# A nanobody against an Agrobacterium vitis carrier domain

The target is a carrier domain-containing protein from Agrobacterium vitis.

Target sequence: MTMCDEQAQAQAQAQAQAQALVRHLIAESTEGRVDGATIEDAQGLHEFGIDSLATVSLLVSLAEKTHVDLEDFLDDLETPRSVGELVSLAKTFMLSKPIDA

Starting nanobody, numbered sequentially along the chain: EVQLVESGGGLVQPGGSLRLSCAASGYTSSIAAYGWYRQAPGKGREFVAAILISRYTDYADSVKGRFTISRDNSKNTVYLQMNSLRAEDTAVYYCAALSRDSGVKDYWGQGTQVTVSS

Structure prediction before any mutation:
Amino acid sequence: MTMCDEQAQAQAQAQAQAQALVRHLIAESTEGRVDGATIEDAQGLHEFGIDSLATVSLLVSLAEKTHVDLEDFLDDLETPRSVGELVSLAKTFMLSKPIDA
Amino acid sequence: EVQLVESGGGLVQPGGSLRLSCAASGYTSSIAAYGWYRQAPGKGREFVAAILISRYTDYADSVKGRFTISRDNSKNTVYLQMNSLRAEDTAVYYCAALSRDSGVKDYWGQGTQVTVSS
Repeated sequence: MTMCDEQAQAQAQAQAQAQALVRHLIAESTEGRVDGATIEDAQGLHEFGIDSLATVSLLVSLAEKTHVDLEDFLDDLETPRSVGELVSLAKTFMLSKPIDA
Repeated sequence: EVQLVESGGGLVQPGGSLRLSCAASGYTSSIAAYGWYRQAPGKGREFVAAILISRYTDYADSVKGRFTISRDNSKNTVYLQMNSLRAEDTAVYYCAALSRDSGVKDYWGQGTQVTVSS
């Protein structure tokens, strides 16, 4: 396994984990009305009834589950509008965590 | 714990204006965002506007250009300036706050009635 392979695997794992976490959080916000597996990145958060305050609630939950201090982002925080934008932010959180090994 | 108290509601004619206030007390230093919601008789609660600590604001499409959310520099009071009011704006308006310490922990005020009628 080369360095390039390890970096590519880390990015792919972070992407997959970010997608799974975001889809889970969106499904929770709909109280199970939407199956997380059917959610696509191109969809707007408004399609799930997720307004700007609810989006911030998702970001707080995301920061908790990824052990990110959301205060580090508060001064520049703007709400993502699409699932894909939220996934990108989640991936950023996951890649900012210390790696134990 | 955060407590929110709305004020400023009342009866107003179509085309009129009102300014709602939301006074926050308690542990307000953890608040990441404030919002205004409304609920008309027989309907579900509807998003109106939000303001983040970053000063980023967002609005429901139905109120854009007519309503403005703002925050006092002391950060304990949030306002909703409502202009060009219409009958469809009639509702109980609620202030909400979201704490960054509790994930999905929402705080809500008791609501203030806004009635737009001739």

All structures and effects described here are computed predictions, not measurements.

## The binder's loops and the target's Val56 surface

The first mutant combines Ala32 to Glu, Tyr34 to Glu and Leu52 to Lys, and the predicted verdict is strongly destabilizing for binding. In the parent, the best design so far, Leu52 of CDR2 rests against target Val56, Leu77 and Thr79, while Ala32 and Tyr34 of CDR1 graze hydrophobic target residues. The mutant has no reliable modelled pose, plausibly because charged groups shed their water without finding partners on this surface.

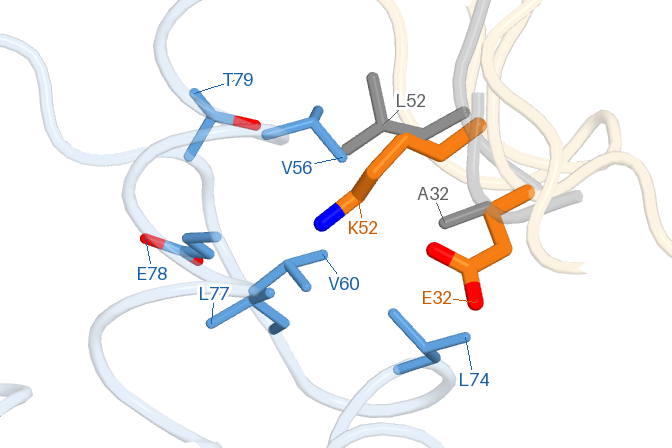
Leu52 to Lys and Ala32 to Glu, with old side chains gray, new ones orange and target residues, including Val56, Leu74 and Leu77, blue. Only one of the repeated predictions is pictured each time, with dashes for its possible hydrogen bonds; the text counts only contacts that most of the models share.

Applied to the parent, Leu98 to Val with Asp106 to Thr is predicted to favor binding. In CDR3, Val98 keeps the leucine's contacts with target Val56 and Ser57 and adds Leu53. Thr106 brushes target Ser57, where the aspartate had no steady partner. The shorter, branched valine may seat better against the helix, though removing a negative charge near an acidic target could also help. This mutant becomes the parent.

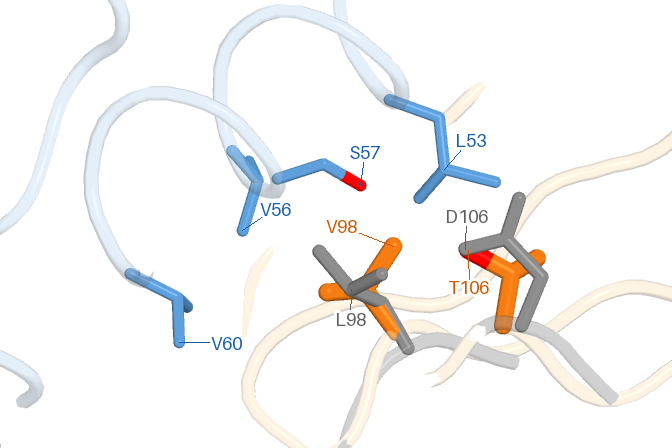
Leu98 to Val and Asp106 to Thr beside target Leu53, Val56, Ser57 and Val60.

Ser54 to His with Val104 to Tyr yields a binder predicted to grip far less firmly than the parent. Ser54 fits against the target's Asp75–Leu77 loop and hydrogen-bonds to the Leu77 backbone, whereas histidine only skims target Leu74. Tyr104 trades target Ser57 and Val60 for Ser61, and binder Leu52 loses the loop. Either ring may be too bulky for its site.

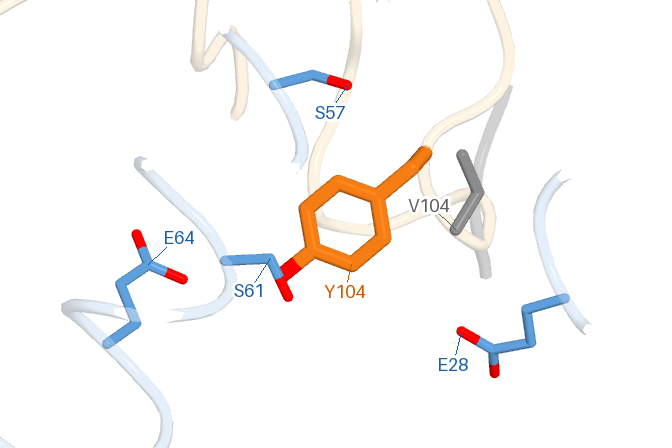
Val104 to Tyr near target Ser57, Ser61 and Glu64, with the old binder laid onto the new pose.

Ser54 to Phe with Asp58 to Met sharply lowers predicted affinity. Phe54 finds no steady partner, and Met58 gives up the aspartate's hydrogen bond to target Ser52 for contact with Val56 and Thr79. The pose shifts, taking binder Ala33 and Leu52 off target Val56. A ring at 54 again accompanies a large loss, although the missing bond at 58 may contribute.

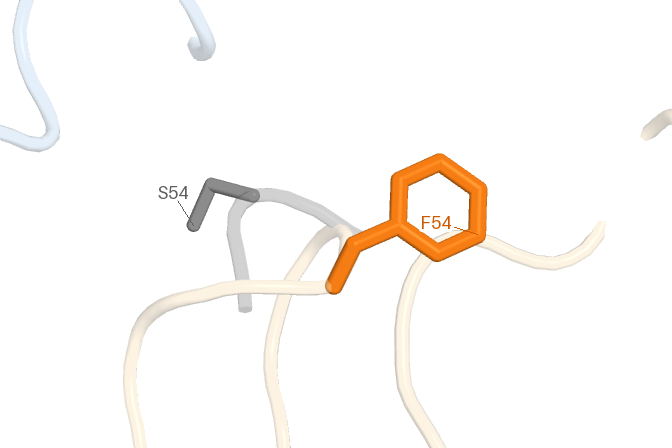
Ser54 to Phe, with the old binder laid onto the new pose and no target residue close enough to draw.

For Ala32 to Val, Ile53 to Phe and Gly103 to Asp together, the computed verdict is stabilizing for binding. Where Ile53 merely grazes target Leu74, Phe53 settles among Val56, Leu59, Leu70, Leu74 and Leu77. Binder Arg55 also gains a hydrogen bond to the target's Leu74 backbone. Val32 and Asp103 remain peripheral, so the ring filling a hydrophobic hollow is the likeliest cause. All three substitutions are carried forward.

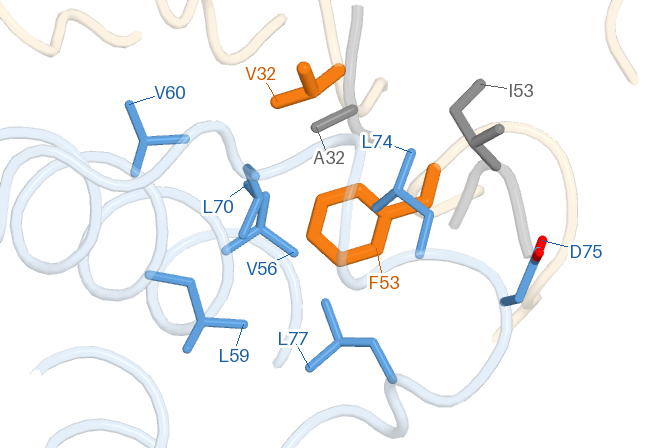
Ile53 to Phe and Ala32 to Val with target Val56, Leu59, Leu70, Leu74 and Leu77.

## CDR3 and the acidic patch around target Glu64

In this parent, Arg100 to Ser with Ser102 to Gly is predicted to disfavor binding. Arg100 forms salt bridges with target Asp69 and Glu71, while serine retains only the contact with Val60. Position 102 just reaches target Glu64 before and after. Lost charge pairing is one possible cause, but the two substitutions are not separated.

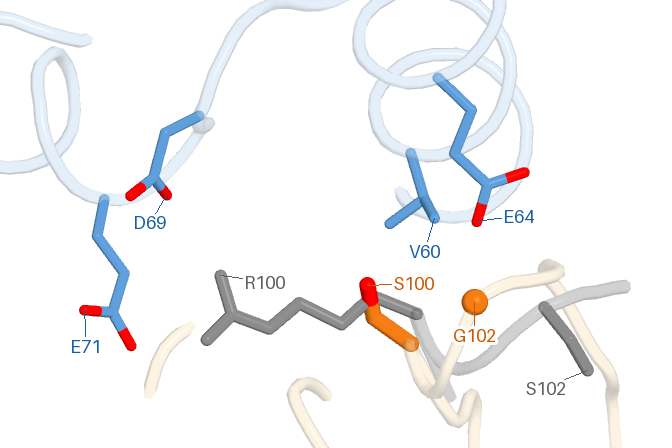
Arg100 to Ser and Ser102 to Gly near target Val60, Glu64, Asp69 and Glu71.

Tyr34 to Ile, Asp101 to Gly and Val104 to Ser give a binder expected to hold about as firmly as the parent. Ile34 and Gly101 keep their predecessors' glancing contacts with target Leu53 and Glu64 respectively, and Ser104 still lies against target Val60. These positions appear tolerant of smaller side chains. The parent is retained.

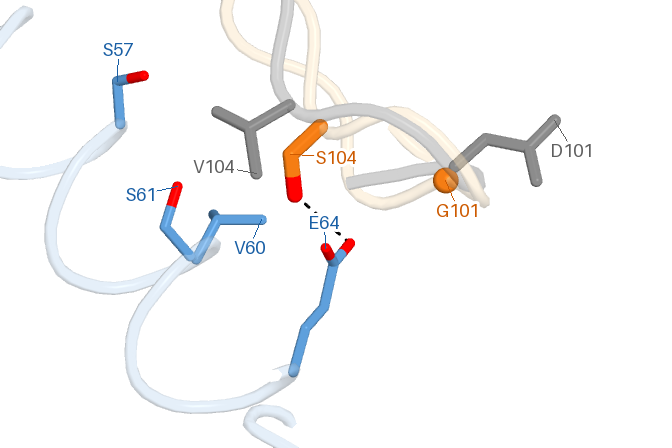
Val104 to Ser and Asp101 to Gly near target Ser57, Val60, Ser61 and Glu64.

Combining Arg100 to Thr, Asp101 to Arg and Ser102 to Gly raises predicted affinity. Thr100 loses the salt bridges and only skims target Val60 and Glu64, while Arg101 and Gly102 have no steady partners. The contacts do not explain the gain, but the salt bridges at 100 are evidently dispensable. Unlike the mutant with Ser100, this one removes an aspartate and keeps an arginine in the loop, which may suit the acidic patch. It becomes the parent.

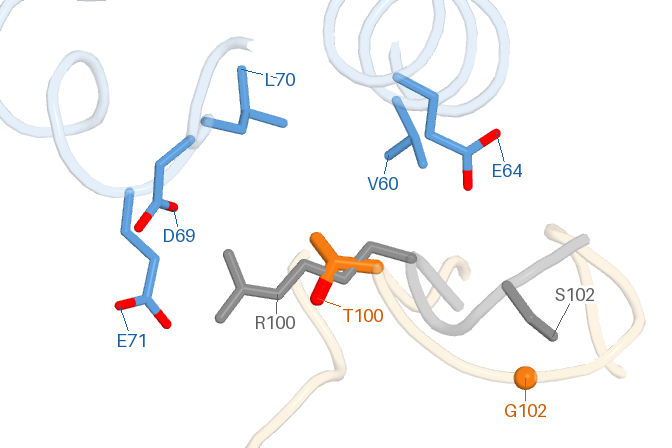
Arg100 to Thr and Ser102 to Gly near target Val60, Glu64, Asp69 and Glu71.

## CDR2, the Leu74 loop and the adjoining helix

Arg55 to Met, Tyr56 to Leu and Ser99 to Asn are together predicted to destabilize binding. Arg55 hydrogen-bonds to the backbone of target Leu74, Asp75 and Leu77, and Tyr56 to that of Leu77. Neither replacement side chain can make such bonds, and Asn99, like the serine, only brushes target Val60. Binder Lys105 also loses its salt bridge to target Glu64. Arg101 gains salt bridges to target Asp69 and Glu71, which apparently do not compensate.

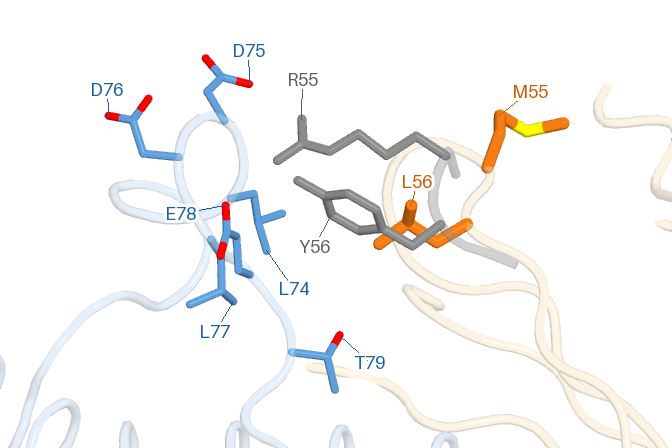
Arg55 to Met and Tyr56 to Leu along the target stretch from Leu74 to Thr79.

Applied to the parent, Phe53 to Leu with Val98 to Leu strongly disfavors binding in the model. The leucine at 53 keeps target Leu74 but loses Val56 and Leu77, and binder Arg55 lets go of target Asp75. Leu98 meets the same target residues as valine, so an underfilled hollow at 53 is the more visible explanation.

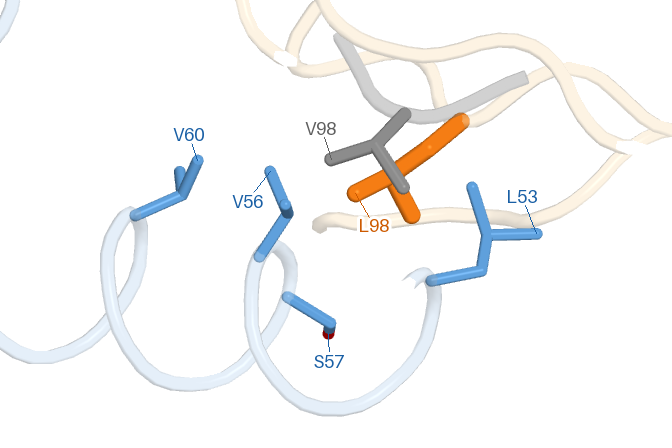
Val98 to Leu against target Leu53, Val56, Ser57 and Val60.

Phe53 to Leu, Val98 to Asn and Lys105 to Arg yield a much weaker predicted grip. Asn98 keeps target Leu53 and Val56 and hydrogen-bonds to Ser57, but the leucine at 53 now scarcely reaches target Leu74. Arg105 loses the lysine's packing against target Val60 and its salt bridge to Glu64, so conserving a charge need not conserve its pairing.

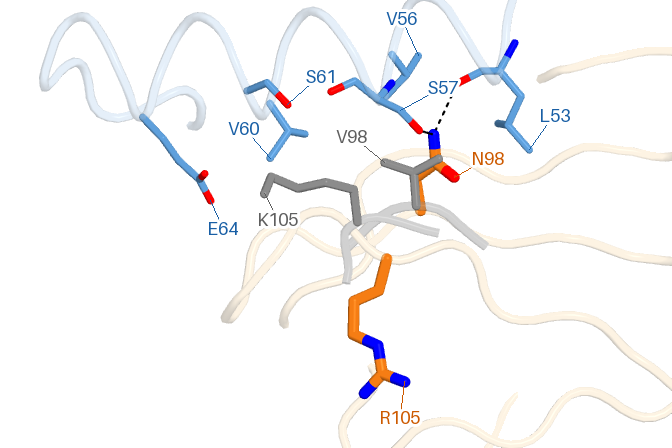
Val98 to Asn and Lys105 to Arg with target Leu53, Val56, Ser57, Val60 and Glu64.

Leu52 to Phe with Lys105 to Leu greatly lowers expected affinity. Phe52 keeps target Val56 and Thr79 but loses Ser52 and Leu53, and its neighbor Phe53 comes away from target Val56 and Leu77. Leu105 still meets target Val60 but cannot pair with Glu64. Crowding between adjacent rings and the lost salt bridge are both plausible causes.

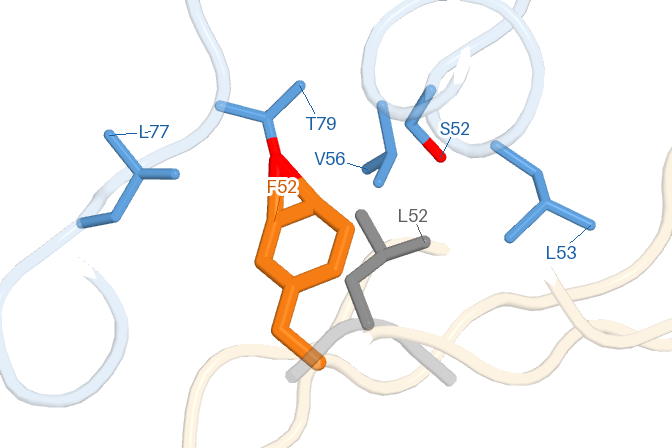
Leu52 to Phe with target Ser52, Leu53, Val56, Leu77 and Thr79.

The predicted verdict on Leu52 to Ile, Phe53 to Ile and Val98 to Leu is strongly destabilizing. The pose shifts: Ile52 keeps only Val56 of its former target partners and picks up Leu74, Ile53 just skims target Glu71 and Leu74, and Leu98 loses target Leu53. All three positions stay hydrophobic, which suggests that shape matters as well.

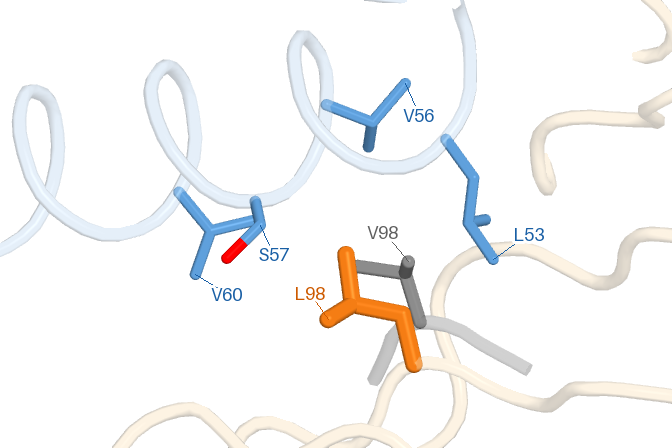
Val98 to Leu beside target Leu53, Val56, Ser57 and Val60.

Introduced together, Phe53 to Tyr, Arg55 to Lys and Tyr56 to Arg are predicted to be roughly neutral for binding. Tyr53 keeps the ring's contacts, reaches target Leu59 and hydrogen-bonds to Thr79. Lys55 and Arg56 lose the bonds to the target backbone. Either the tyrosine offsets that loss, or those bonds matter little while polar, positive side chains face this acidic loop. The parent stays.

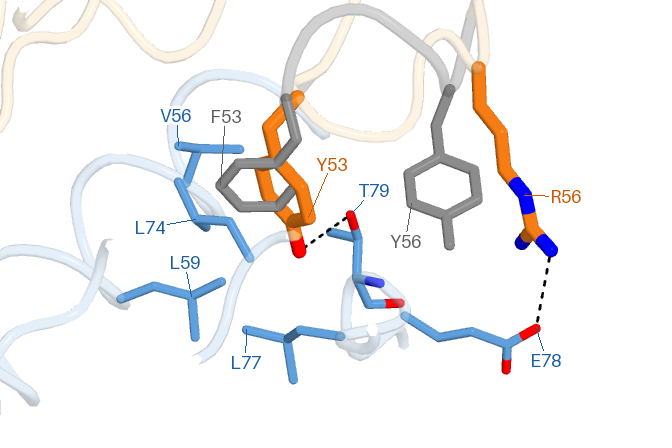
Phe53 to Tyr and Tyr56 to Arg with target Val56, Leu59, Leu74, Leu77, Glu78 and Thr79.

## The core's edges and the helix face at Val60

Val32 to Leu, Tyr34 to His and Ala50 to Val give a binder modelled to grip far less firmly. Leu32 presses against target Val60 and Val50 against target Leu53 and Val56, where the smaller residues made only light contact. His34 remains marginal. The pose shifts, and binder Ala33 loses target Val56 while Leu52 loses target Ser52 and Leu53. The extra bulk probably displaces established packing.

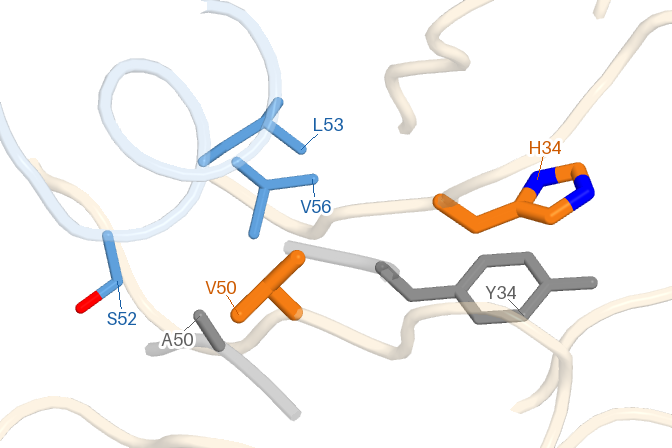
Ala50 to Val and Tyr34 to His near target Ser52, Leu53 and Val56.

Reverting Val32 to Ala, Thr100 to Arg and Gly102 to Ser lowers predicted affinity. Ala32 grazes less of the target, Arg100 regains its salt bridge to target Glu71, and Ser102 hydrogen-bonds to target Glu64. Binder Lys105, however, loses both Glu64 and Val60 on the target. The new polar contacts may come at the expense of a more useful one.

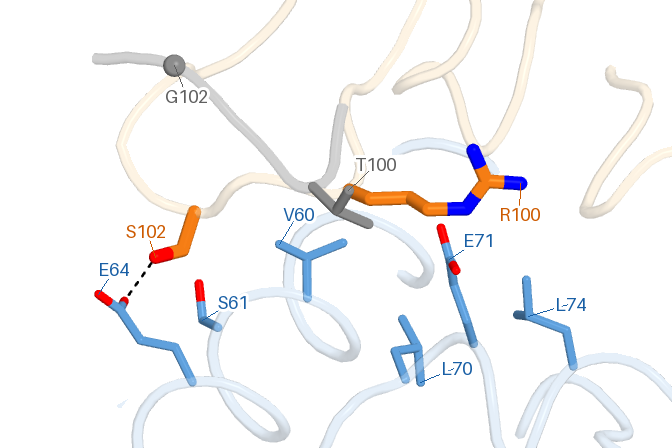
Thr100 to Arg and Gly102 to Ser near target Val60, Glu64 and Glu71.

Phe53 to Glu, Val98 to Leu and Ser99 to Leu are together predicted to destabilize binding. Glu53 only brushes target Leu74, as might be expected of a carboxylate offered a hydrophobic hollow, and the pose shifts. Positions 98 and 99 keep their partners. The contacts do not explain why the loss is smaller than with leucine or isoleucine at 53.

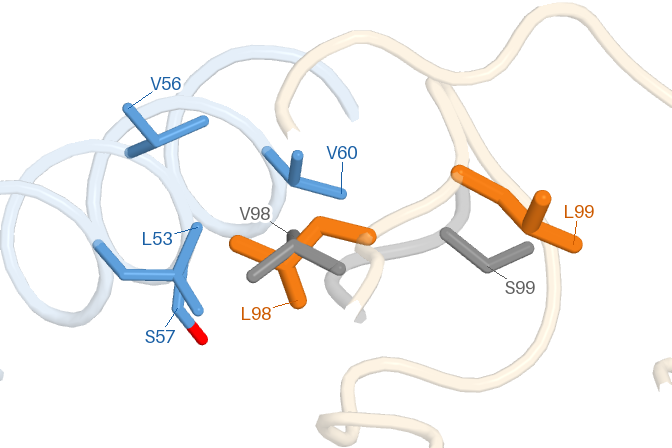
Val98 to Leu and Ser99 to Leu with target Leu53, Val56, Ser57 and Val60.

## What the target wants from a binder

The best design is the parent carrying Val32, Phe53, Val98, Thr100, Arg101, Gly102, Asp103 and Thr106. It is predicted to bind far better than the starting nanobody, with a confidently modelled interface.

Its sequence: EVQLVESGGGLVQPGGSLRLSCAASGYTSSIVAYGWYRQAPGKGREFVAAILFSRYTDYADSVKGRFTISRDNSKNTVYLQMNSLRAEDTAVYYCAAVSTRGDVKTYWGQGTQVTVSS

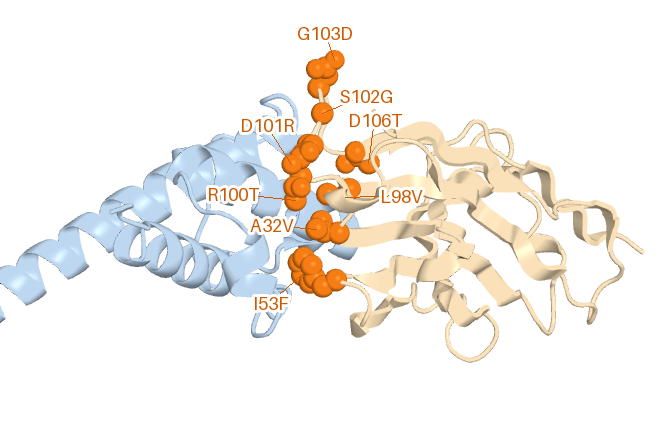
The whole final complex, with the target pale blue, the binder pale orange and side chains that differ from the start as orange spheres.

The predictions favor a closely fitted hydrophobic core around target Val56. Binder position 53 wants an aromatic ring, Phe or probably Tyr, reaching target Leu74 and Leu77. Leu52, Ala33 and Val98 complete the core, with the latter lying along target Leu53, Val56 and Ser57.

Polar contacts surround it. Binder Tyr37 and Asp58 hydrogen-bond to target Asp51 and Ser52 respectively, and Lys105 pairs with target Glu64. Arg55 and Tyr56 engage the backbone of the Leu74 loop, where other polar residues seem more acceptable than hydrophobic ones. Positions 100 to 102 need no direct salt bridge, though less negative charge there may help.

Since every mutant combines substitutions, each preference is an inference. The predictions argue against charges in the core, rings at 52 or 54, added bulk around 32 and 50, and new contacts that displace the ring at 53 or the lysine at 105.